# Substitutions in a minibinder designed against YoeB

The target was the bacterial putative mRNA interferase YoeB.

Target sequence: MSFHIEFSQEALDELKFYKDSGNKKLYKKIFDLISSISETPFSGIGKPEPLKNNLSGFGSRRINKEYRLVYKIKNDTIEILSIKGHYTN

Starting binder sequence: MSAEEWIRRSEPENIRSFQRFQSLVFLLVPAILFAAEGDGRGEGEARRELREALRLMEEIYRRFSRRASPRQRREMEEELEELRRLLRQ

Predicted complex (target, then binder):
């Protein structure tokens, strides 16, 4: 079973920035993480963690030492919120 | 998930937003290109996947361009031309 993936505008703007930088390793990692998230949102590569506090349905995956994919699960859809690890407050 | 599976999940029966076009441009296309550069294997497959992504981008453009802002239309046209140029190599 797999989820439908959507992107926030913030995540897309971040991807555009990284596309222009030509960081191949980053893109490969992000694509692999999204594939993993779409299949198993809370297990798999990237040290998945549910985000605590009052943010039900949120998770993250580690991209590298500095960046995390932050996403939200809604019904059958996962929205990628941020590539740099920002939470929605 | 493969580029082909991603493309199928992005089929435009219910294209609702400019963000679908942007996700093809800023995540899927770069991921295909960078994977092909990794070992050279699958260059023919990568070109096939890029042609499929281009067809989907063109269809989204046709369906959405009437509702798009001038800035959104210019961005879509620029990215389409860039991918067409790449595939002519």
């Amino acid at each position: 079973m797999s989820f439908h993936i959507e992107f926030s505008q913030e995540a897309l703007d971040e991807l555009k920035f990284y596309k222009d930088s030509g960081n191949k390793k980053l893109y490969k990692k992000i694509f692999d993480l999204i594939s993993s998230i779409s299949e198993t949102p809370f297990s798999g590569i990237g040290k998945p963690e549910p985000l605590k506090n009052n943010l039900s349905g949120f998770g993250s995956r580690r991209i590298n030492k500095e960046y995390r994919l932050v996403y939200k699960i809604k019904n059958d859809t996962i929205e990628i919120l941020s590539i740099k690890g920002h939470y929605t407050n | 998930m493969s580029a082909e599976e991603w493309i199928r999940r992005s089929e435009p029966e219910n294209i609702r937003s400019f963000q679908r076009f942007q996700s093809l441009v800023f995540l899927l296309v770069p991921a295909i290109l960078f994977a092909a550069e990794g070992d050279g294997r699958g260059e023919g497959e990568a070109r096939r996947e890029l042609r499929e992504a281009l067809r989907l981008m063109e269809e989204i453009y046709r369906r959405f361009s009437r509702r798009a802002s001038p800035r959104q239309r210019r961005e879509m046209e620029e990215e389409l031309e860039e991918l067409r140029r790449l595939l002519r190599q």

All structures and binding outcomes described here were predicted computationally rather than measured.

## 1. F64Y

For binding to the target, F64Y was predicted to be detrimental. F64, in binder helix 3, had no persistent target contact, and the variant could not be placed reliably, so contacts did not explain the loss. The starting design remained the parent.

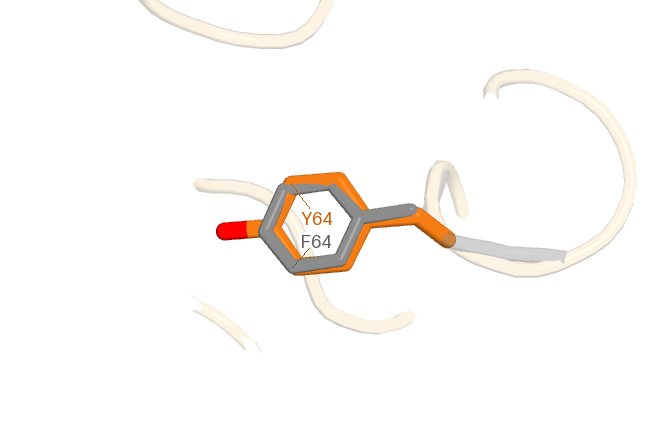
F64Y overlaid on the parent's pose, with the old side chain gray, the new one orange and no target residue (otherwise blue) near enough to appear. Only one of the repeated predictions is pictured each time, with dashes for its possible hydrogen bonds; a bond that most other predictions lack is treated as absent in the text.

## 2. F26Y/G38A

Compared with the parent, F26Y/G38A was predicted to bind better, and both helix 2 substitutions were carried forward. F26 had rested against target L15, K16 and K19. Y26 met L12, L15 and K16 and preserved the backbone hydrogen bond to target Y27. Position 38 made no lasting contact, although alanine may have stabilized the helix. Neither substitution's effect was isolated.

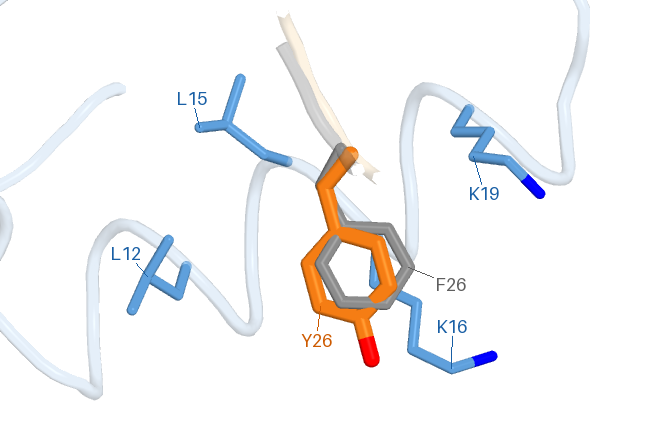
F26Y beside target L12, L15, K16 and K19.

## 3. Y26M

For the Y26M variant, predicted affinity fell far below the parent's. No reliable binding mode remained, suggesting that flexible methionine could not replace a broad ring against target L12, L15 and K16.

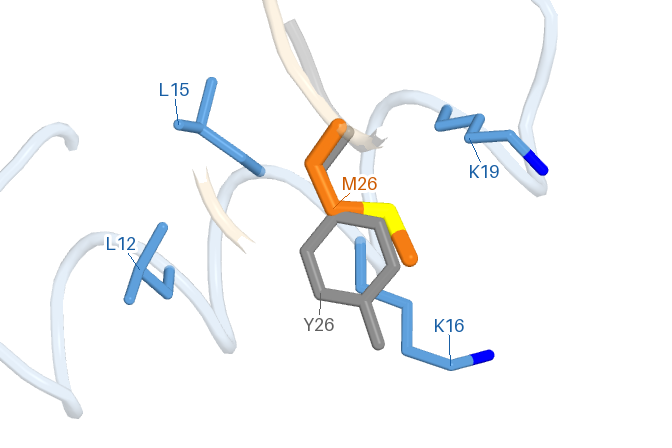
Y26M overlaid on the parent's pose, with target L12, L15, K16 and K19.

## 4. M1H/L27M/F34L

M1H/L27M/F34L was weaker than the parent in predicted binding. At the binder's N terminus, histidine lost methionine's contacts with target F31 and S35. In helix 2, position 27 kept target F7 but exchanged L15, Y27 and I30 for F31 and I34, while position 34 moved from target K24 and Y27 to K28 and F31. The loss could not be assigned to one substitution, and none was retained.

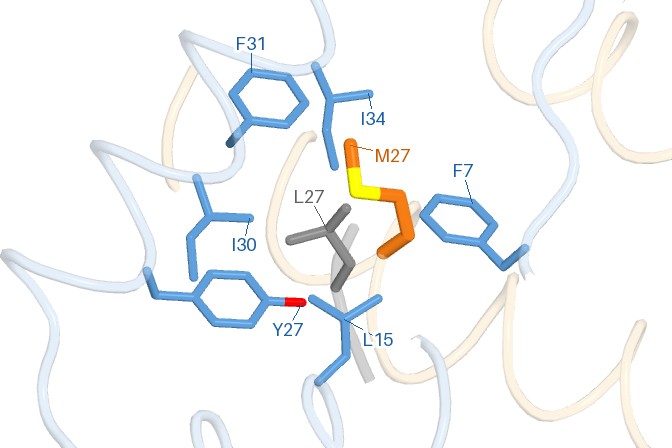
L27M among target F7, L15, Y27, I30, F31 and I34.

## 5. L27E

As a result of L27E, predicted affinity decreased sharply. L27 had occupied a hydrophobic patch formed by target F7, L15, Y27 and I30, whereas the variant had no well-defined placement. Burying a carboxylate among these side chains was probably too costly.

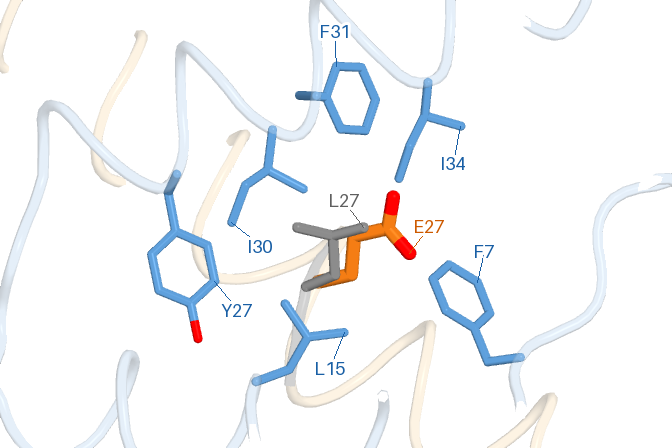
L27E overlaid on the parent's pose, near target F7, L15, Y27 and I30.

## 6. R9T/Q19A

In terms of predicted binding, R9T/Q19A was highly detrimental. R9, in binder helix 1, had hydrogen-bonded to target S38, while Q19, in helix 2, had bonded to target Q9 and lain against L12. Their shorter replacements only grazed the target, and binder Q22 also lost its bond to Q9. Reduced polar reach was a plausible cause, at either position or both.

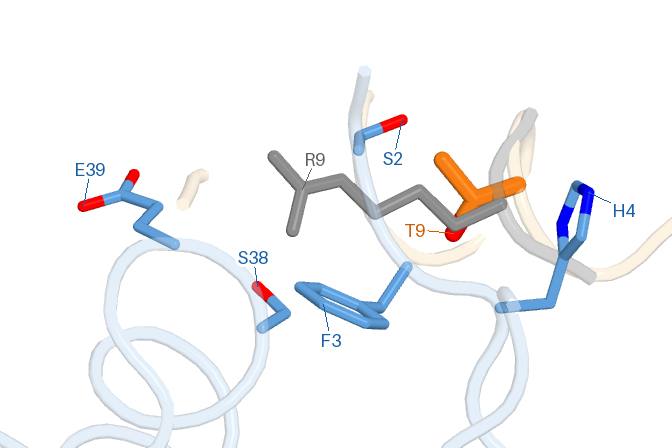
R9T with target S2, F3, H4, S38 and E39.

## 7. L27F

Against the parent, L27F was predicted to bind better and was adopted. The ring retained target F7 and engaged F31 and I34 in place of L15, Y27 and I30. The binder shifted, bringing its P30 and F34 onto target F31 while its M1 left target S35 and its W6 left F31. An unfavorable approach between binder E5 and target E39 also disappeared. The larger aromatic side chain probably fitted this hydrophobic surface more fully.

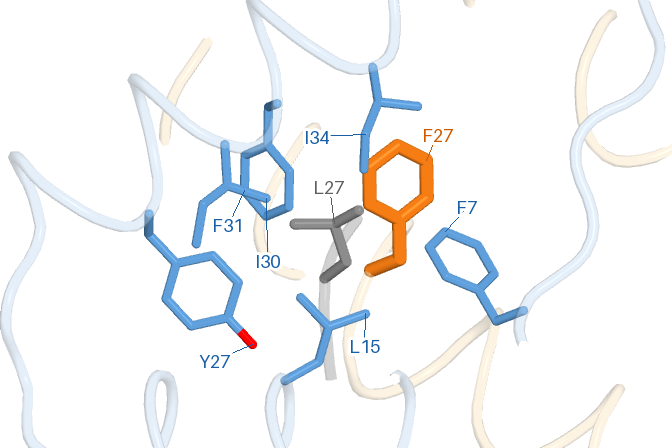
L27F among target F7, L15, Y27, I30, F31 and I34.

## 8. Q22M/F34L

With Q22M/F34L, computed affinity fell steeply relative to the parent. In helix 2, Q22 had hydrogen-bonded to target Q9 and touched L12, and F34 had covered target Y27 and F31. The variant yielded no dependable complex, perhaps through loss of the amide, the aromatic ring or both.

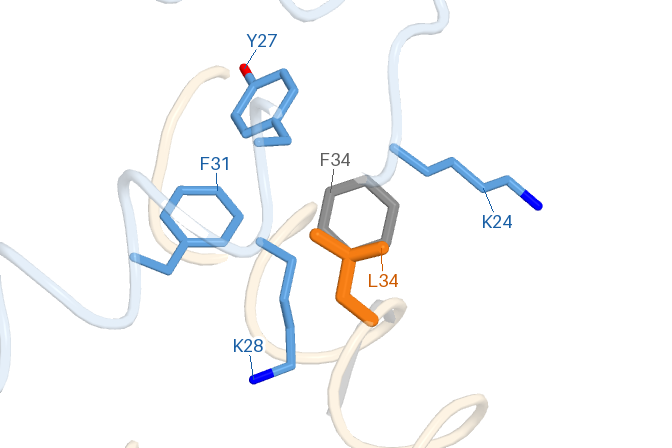
F34L overlaid on the parent's pose, with target K24, Y27, K28 and F31.

## 9. A31L

A31L and the parent were about equivalent in predicted binding, and the parent was kept. Alanine and leucine at this helix 2 position both touched target F31, so the extra bulk apparently added little.

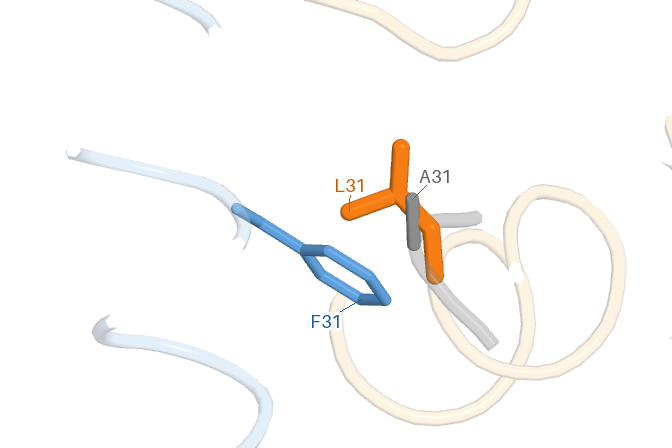
A31L beside target F31.

## 10. Q19K/Y26W/A38Y

Following Q19K/Y26W/A38Y, modelled affinity decreased. Lysine at binder position 19 stayed against target Q9 and L12 but lacked glutamine's hydrogen bond. W26 reproduced tyrosine's contacts, and Y38 settled against target K28, which alanine had only brushed. The missing bond may have outweighed the added packing, but this step did not separate the substitutions.

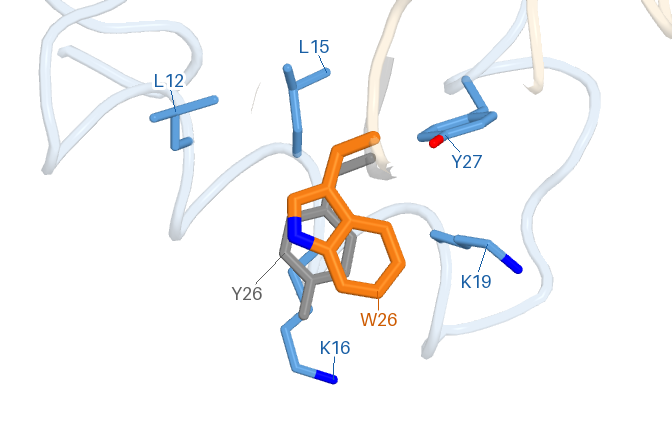
Y26W with target L12, L15, K16, K19 and Y27.

## 11. P30I/E37K

As far as predicted binding went, P30I/E37K was severely detrimental. In helix 2, P30 had sat against target Y27 and F31, and E37 had formed a salt bridge with target K24. The variant's position on the target was uncertain. Charge reversal could have repelled K24, and replacing proline could have altered the shape of the helix.

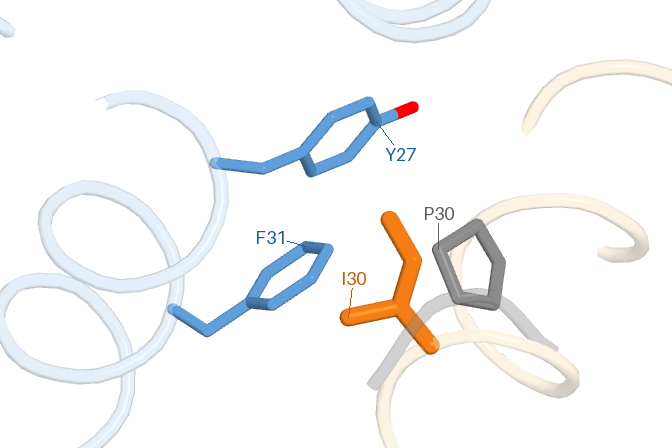
P30I overlaid on the parent's pose, with target Y27 and F31.

## 12. Q19W/F27L/F34W

Relative to the parent, Q19W/F27L/F34W was predicted to bind far worse. It removed the amide that bonded to target Q9, shrank the side chain facing target F7, F31 and I34, and enlarged the ring over target Y27 and F31. No convincing arrangement emerged. Reversing step 7 probably contributed, though the tryptophans' share was unknown.

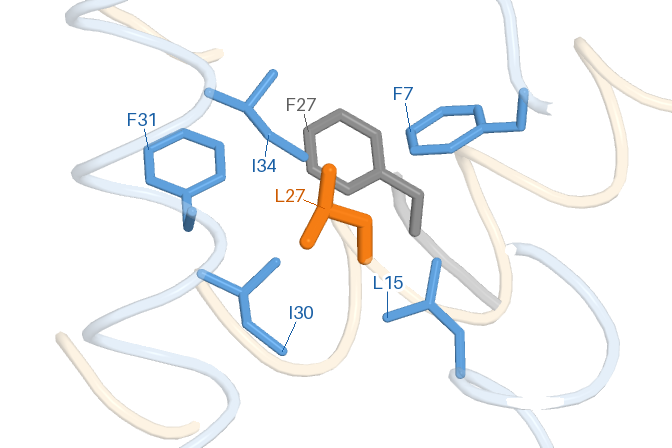
F27L among target F7, L15, I30, F31 and I34.

## 13. A31S/A36L/Q72E

For A31S/A36L/Q72E, predicted affinity rose, and the variant became the parent. S31 touched target F31 as alanine had, while positions 36 (helix 2) and 72 (helix 4) remained without stable target contacts. Elsewhere, binder F27 gained target I5 and binder S23 lost target F7. These changes did not clearly explain the improvement.

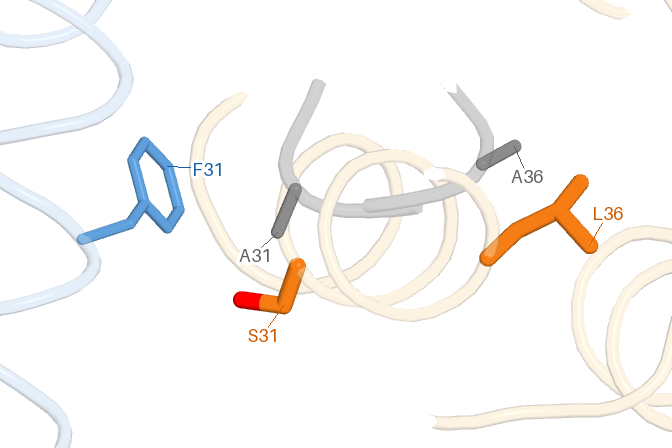
A31S and A36L, shown with target F31.

## 14. E13R

E13R was predicted to be a weaker binder than the parent. E13, in the loop after helix 1, had made no regular target contact, and arginine only skimmed target H4 and E6. Meanwhile, binder W6 and R9 lost their packing against H4, and W6 lost its hydrogen bond to the target I5 backbone, which may explain the decline.

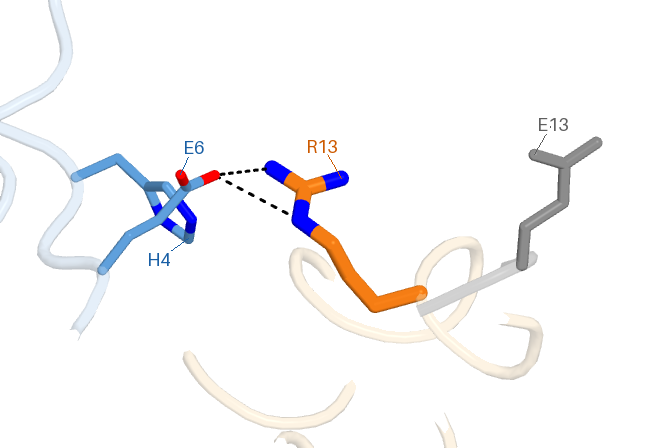
E13R near target H4 and E6, with the parent overlaid on the variant's pose.

## 15. E13R/E49L

As a result of E13R/E49L, expected affinity decreased. R13 now formed a salt bridge with target D76 and a hydrogen bond to T77, while position 49, in helix 3, stayed out of the interface. Binder R9 gained contacts with target S2 and I5, but the same W6 and R9 interactions were lost as in step 14. The new contacts apparently did not compensate.

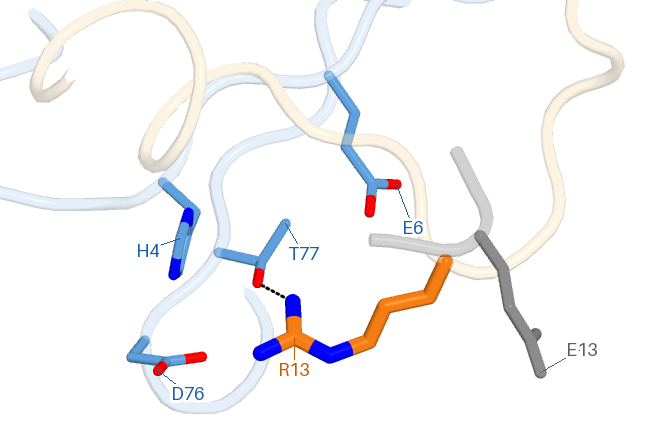
E13R near target H4, E6, D76 and T77, with the parent overlaid on the variant's pose.

## 16. P12A/E13R/F64Y

For target binding, P12A/E13R/F64Y was predicted to be beneficial, and all three substitutions were carried forward. R13 formed a salt bridge with target E6, and binder W6 and R9 kept their contacts, although Y26 lost its backbone bond to target Y27. Neither position 12 nor 64 engaged the target. Removing proline at the end of helix 1 may have let the loop orient arginine differently. This was not isolated, however, and E13R and F64Y had each been unfavorable alone, the latter in the starting design.

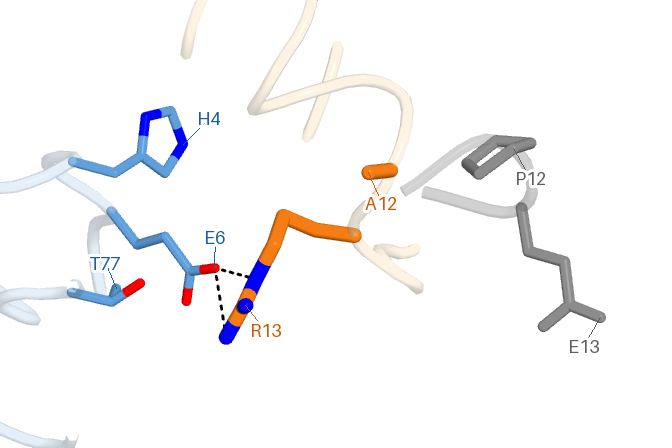
E13R and P12A with target H4, E6 and T77, the parent overlaid on the variant's pose.

## 17. Y26E/F34Y/E75D

Versus the parent, Y26E/F34Y/E75D was predicted to bind much worse. Y26 had lain across target L15, K16 and K19, F34 across target Y27, K28 and F31, and E75, in helix 4, against target K16. The binder adopted a different pose in which none of the replacements held a contact. Losing the ring at 26 was a likely contributor, given step 3.

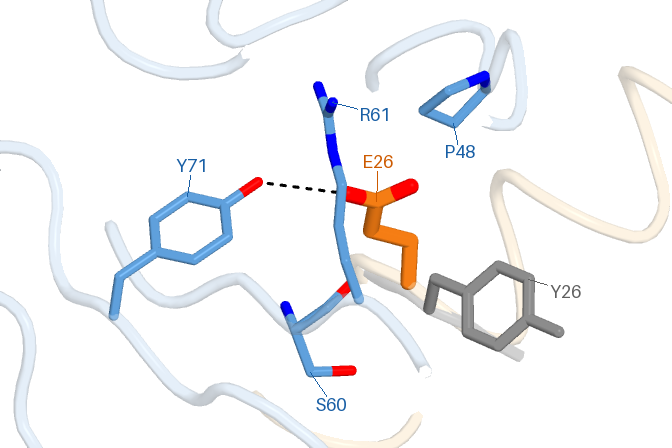
Y26E with target P48, S60, R61 and Y71, the parent overlaid on the variant's pose.

## 18. Y26L/P30A

For Y26L/P30A, predicted affinity fell far below that of the parent. L26 nevertheless reached target L12, L15, K19 and Y27, though not K16, and A30 retained proline's partners, target Y27 and F31. Farther away, binder W6 and R9 lost their bonds to the backbones of target I5 and D76 as other contacts formed. The smaller side chains may have covered the surface less completely, but contacts alone did not explain so large a loss.

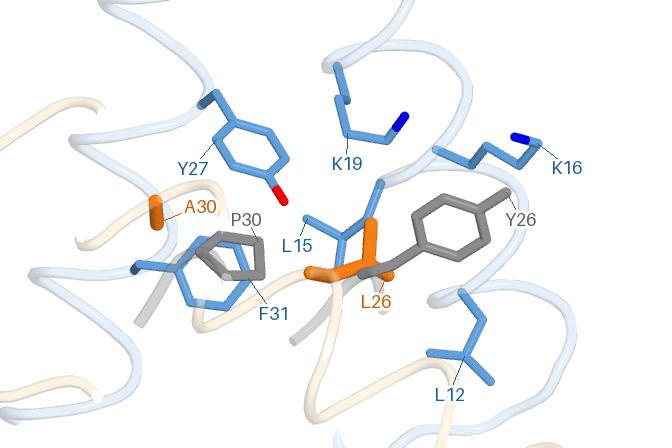
Y26L and P30A with target L12, L15, K16, K19, Y27 and F31.

## The final design and the target's preferences

The best design arose at step 16. It carried P12A/E13R/F26Y/L27F/A31S/A36L/G38A/F64Y/Q72E and was predicted to bind far better than the starting design, with a confidently modelled interface.

Final binder sequence: MSAEEWIRRSEARNIRSFQRFQSLVYFLVPSILFALEADGRGEGEARRELREALRLMEEIYRRYSRRASPRERREMEEELEELRRLLRQ

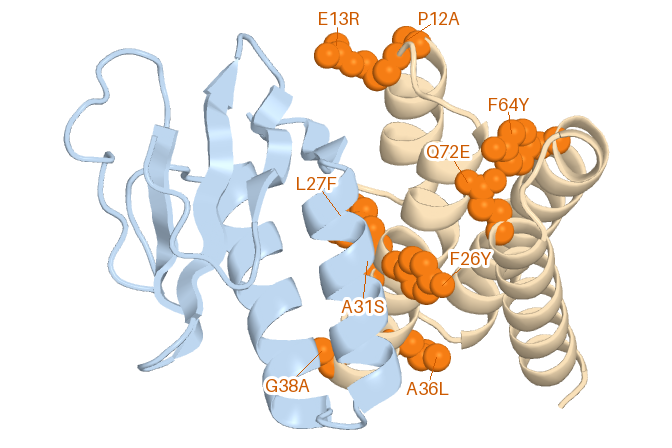
The final complex, with the target pale blue, the binder pale orange and side chains differing from the start as orange spheres.

The predictions favored a largely aromatic face on binder helix 2. The clearest case was phenylalanine at 27, against target I5, F7, F31 and I34. Tyrosine at 26 covered target L15, K16 and K19, while binder P30 and F34 met target Y27 and F31. Positions 30 and 34 were changed only in combinations, always unfavorably, whereas position 31 tolerated different side chains.

Around this core, the predictions favored polar groups with enough reach to pair with the target. Binder Q19 bonded to the target F7 backbone, binder R16 and Q22 to target Q9, and binder W6 to the target I5 backbone. Binder R9 paired with target D76, and binder E79 and E82 with target K19. Arginine at 13 was favored only alongside P12A/F64Y, where it paired with target E6.

The predictions argued against placing an acidic residue at 27, removing the ring at 26 or 34, giving up the amides at 19 and 22, and adding loop contacts at the expense of those made by binder W6 and R9.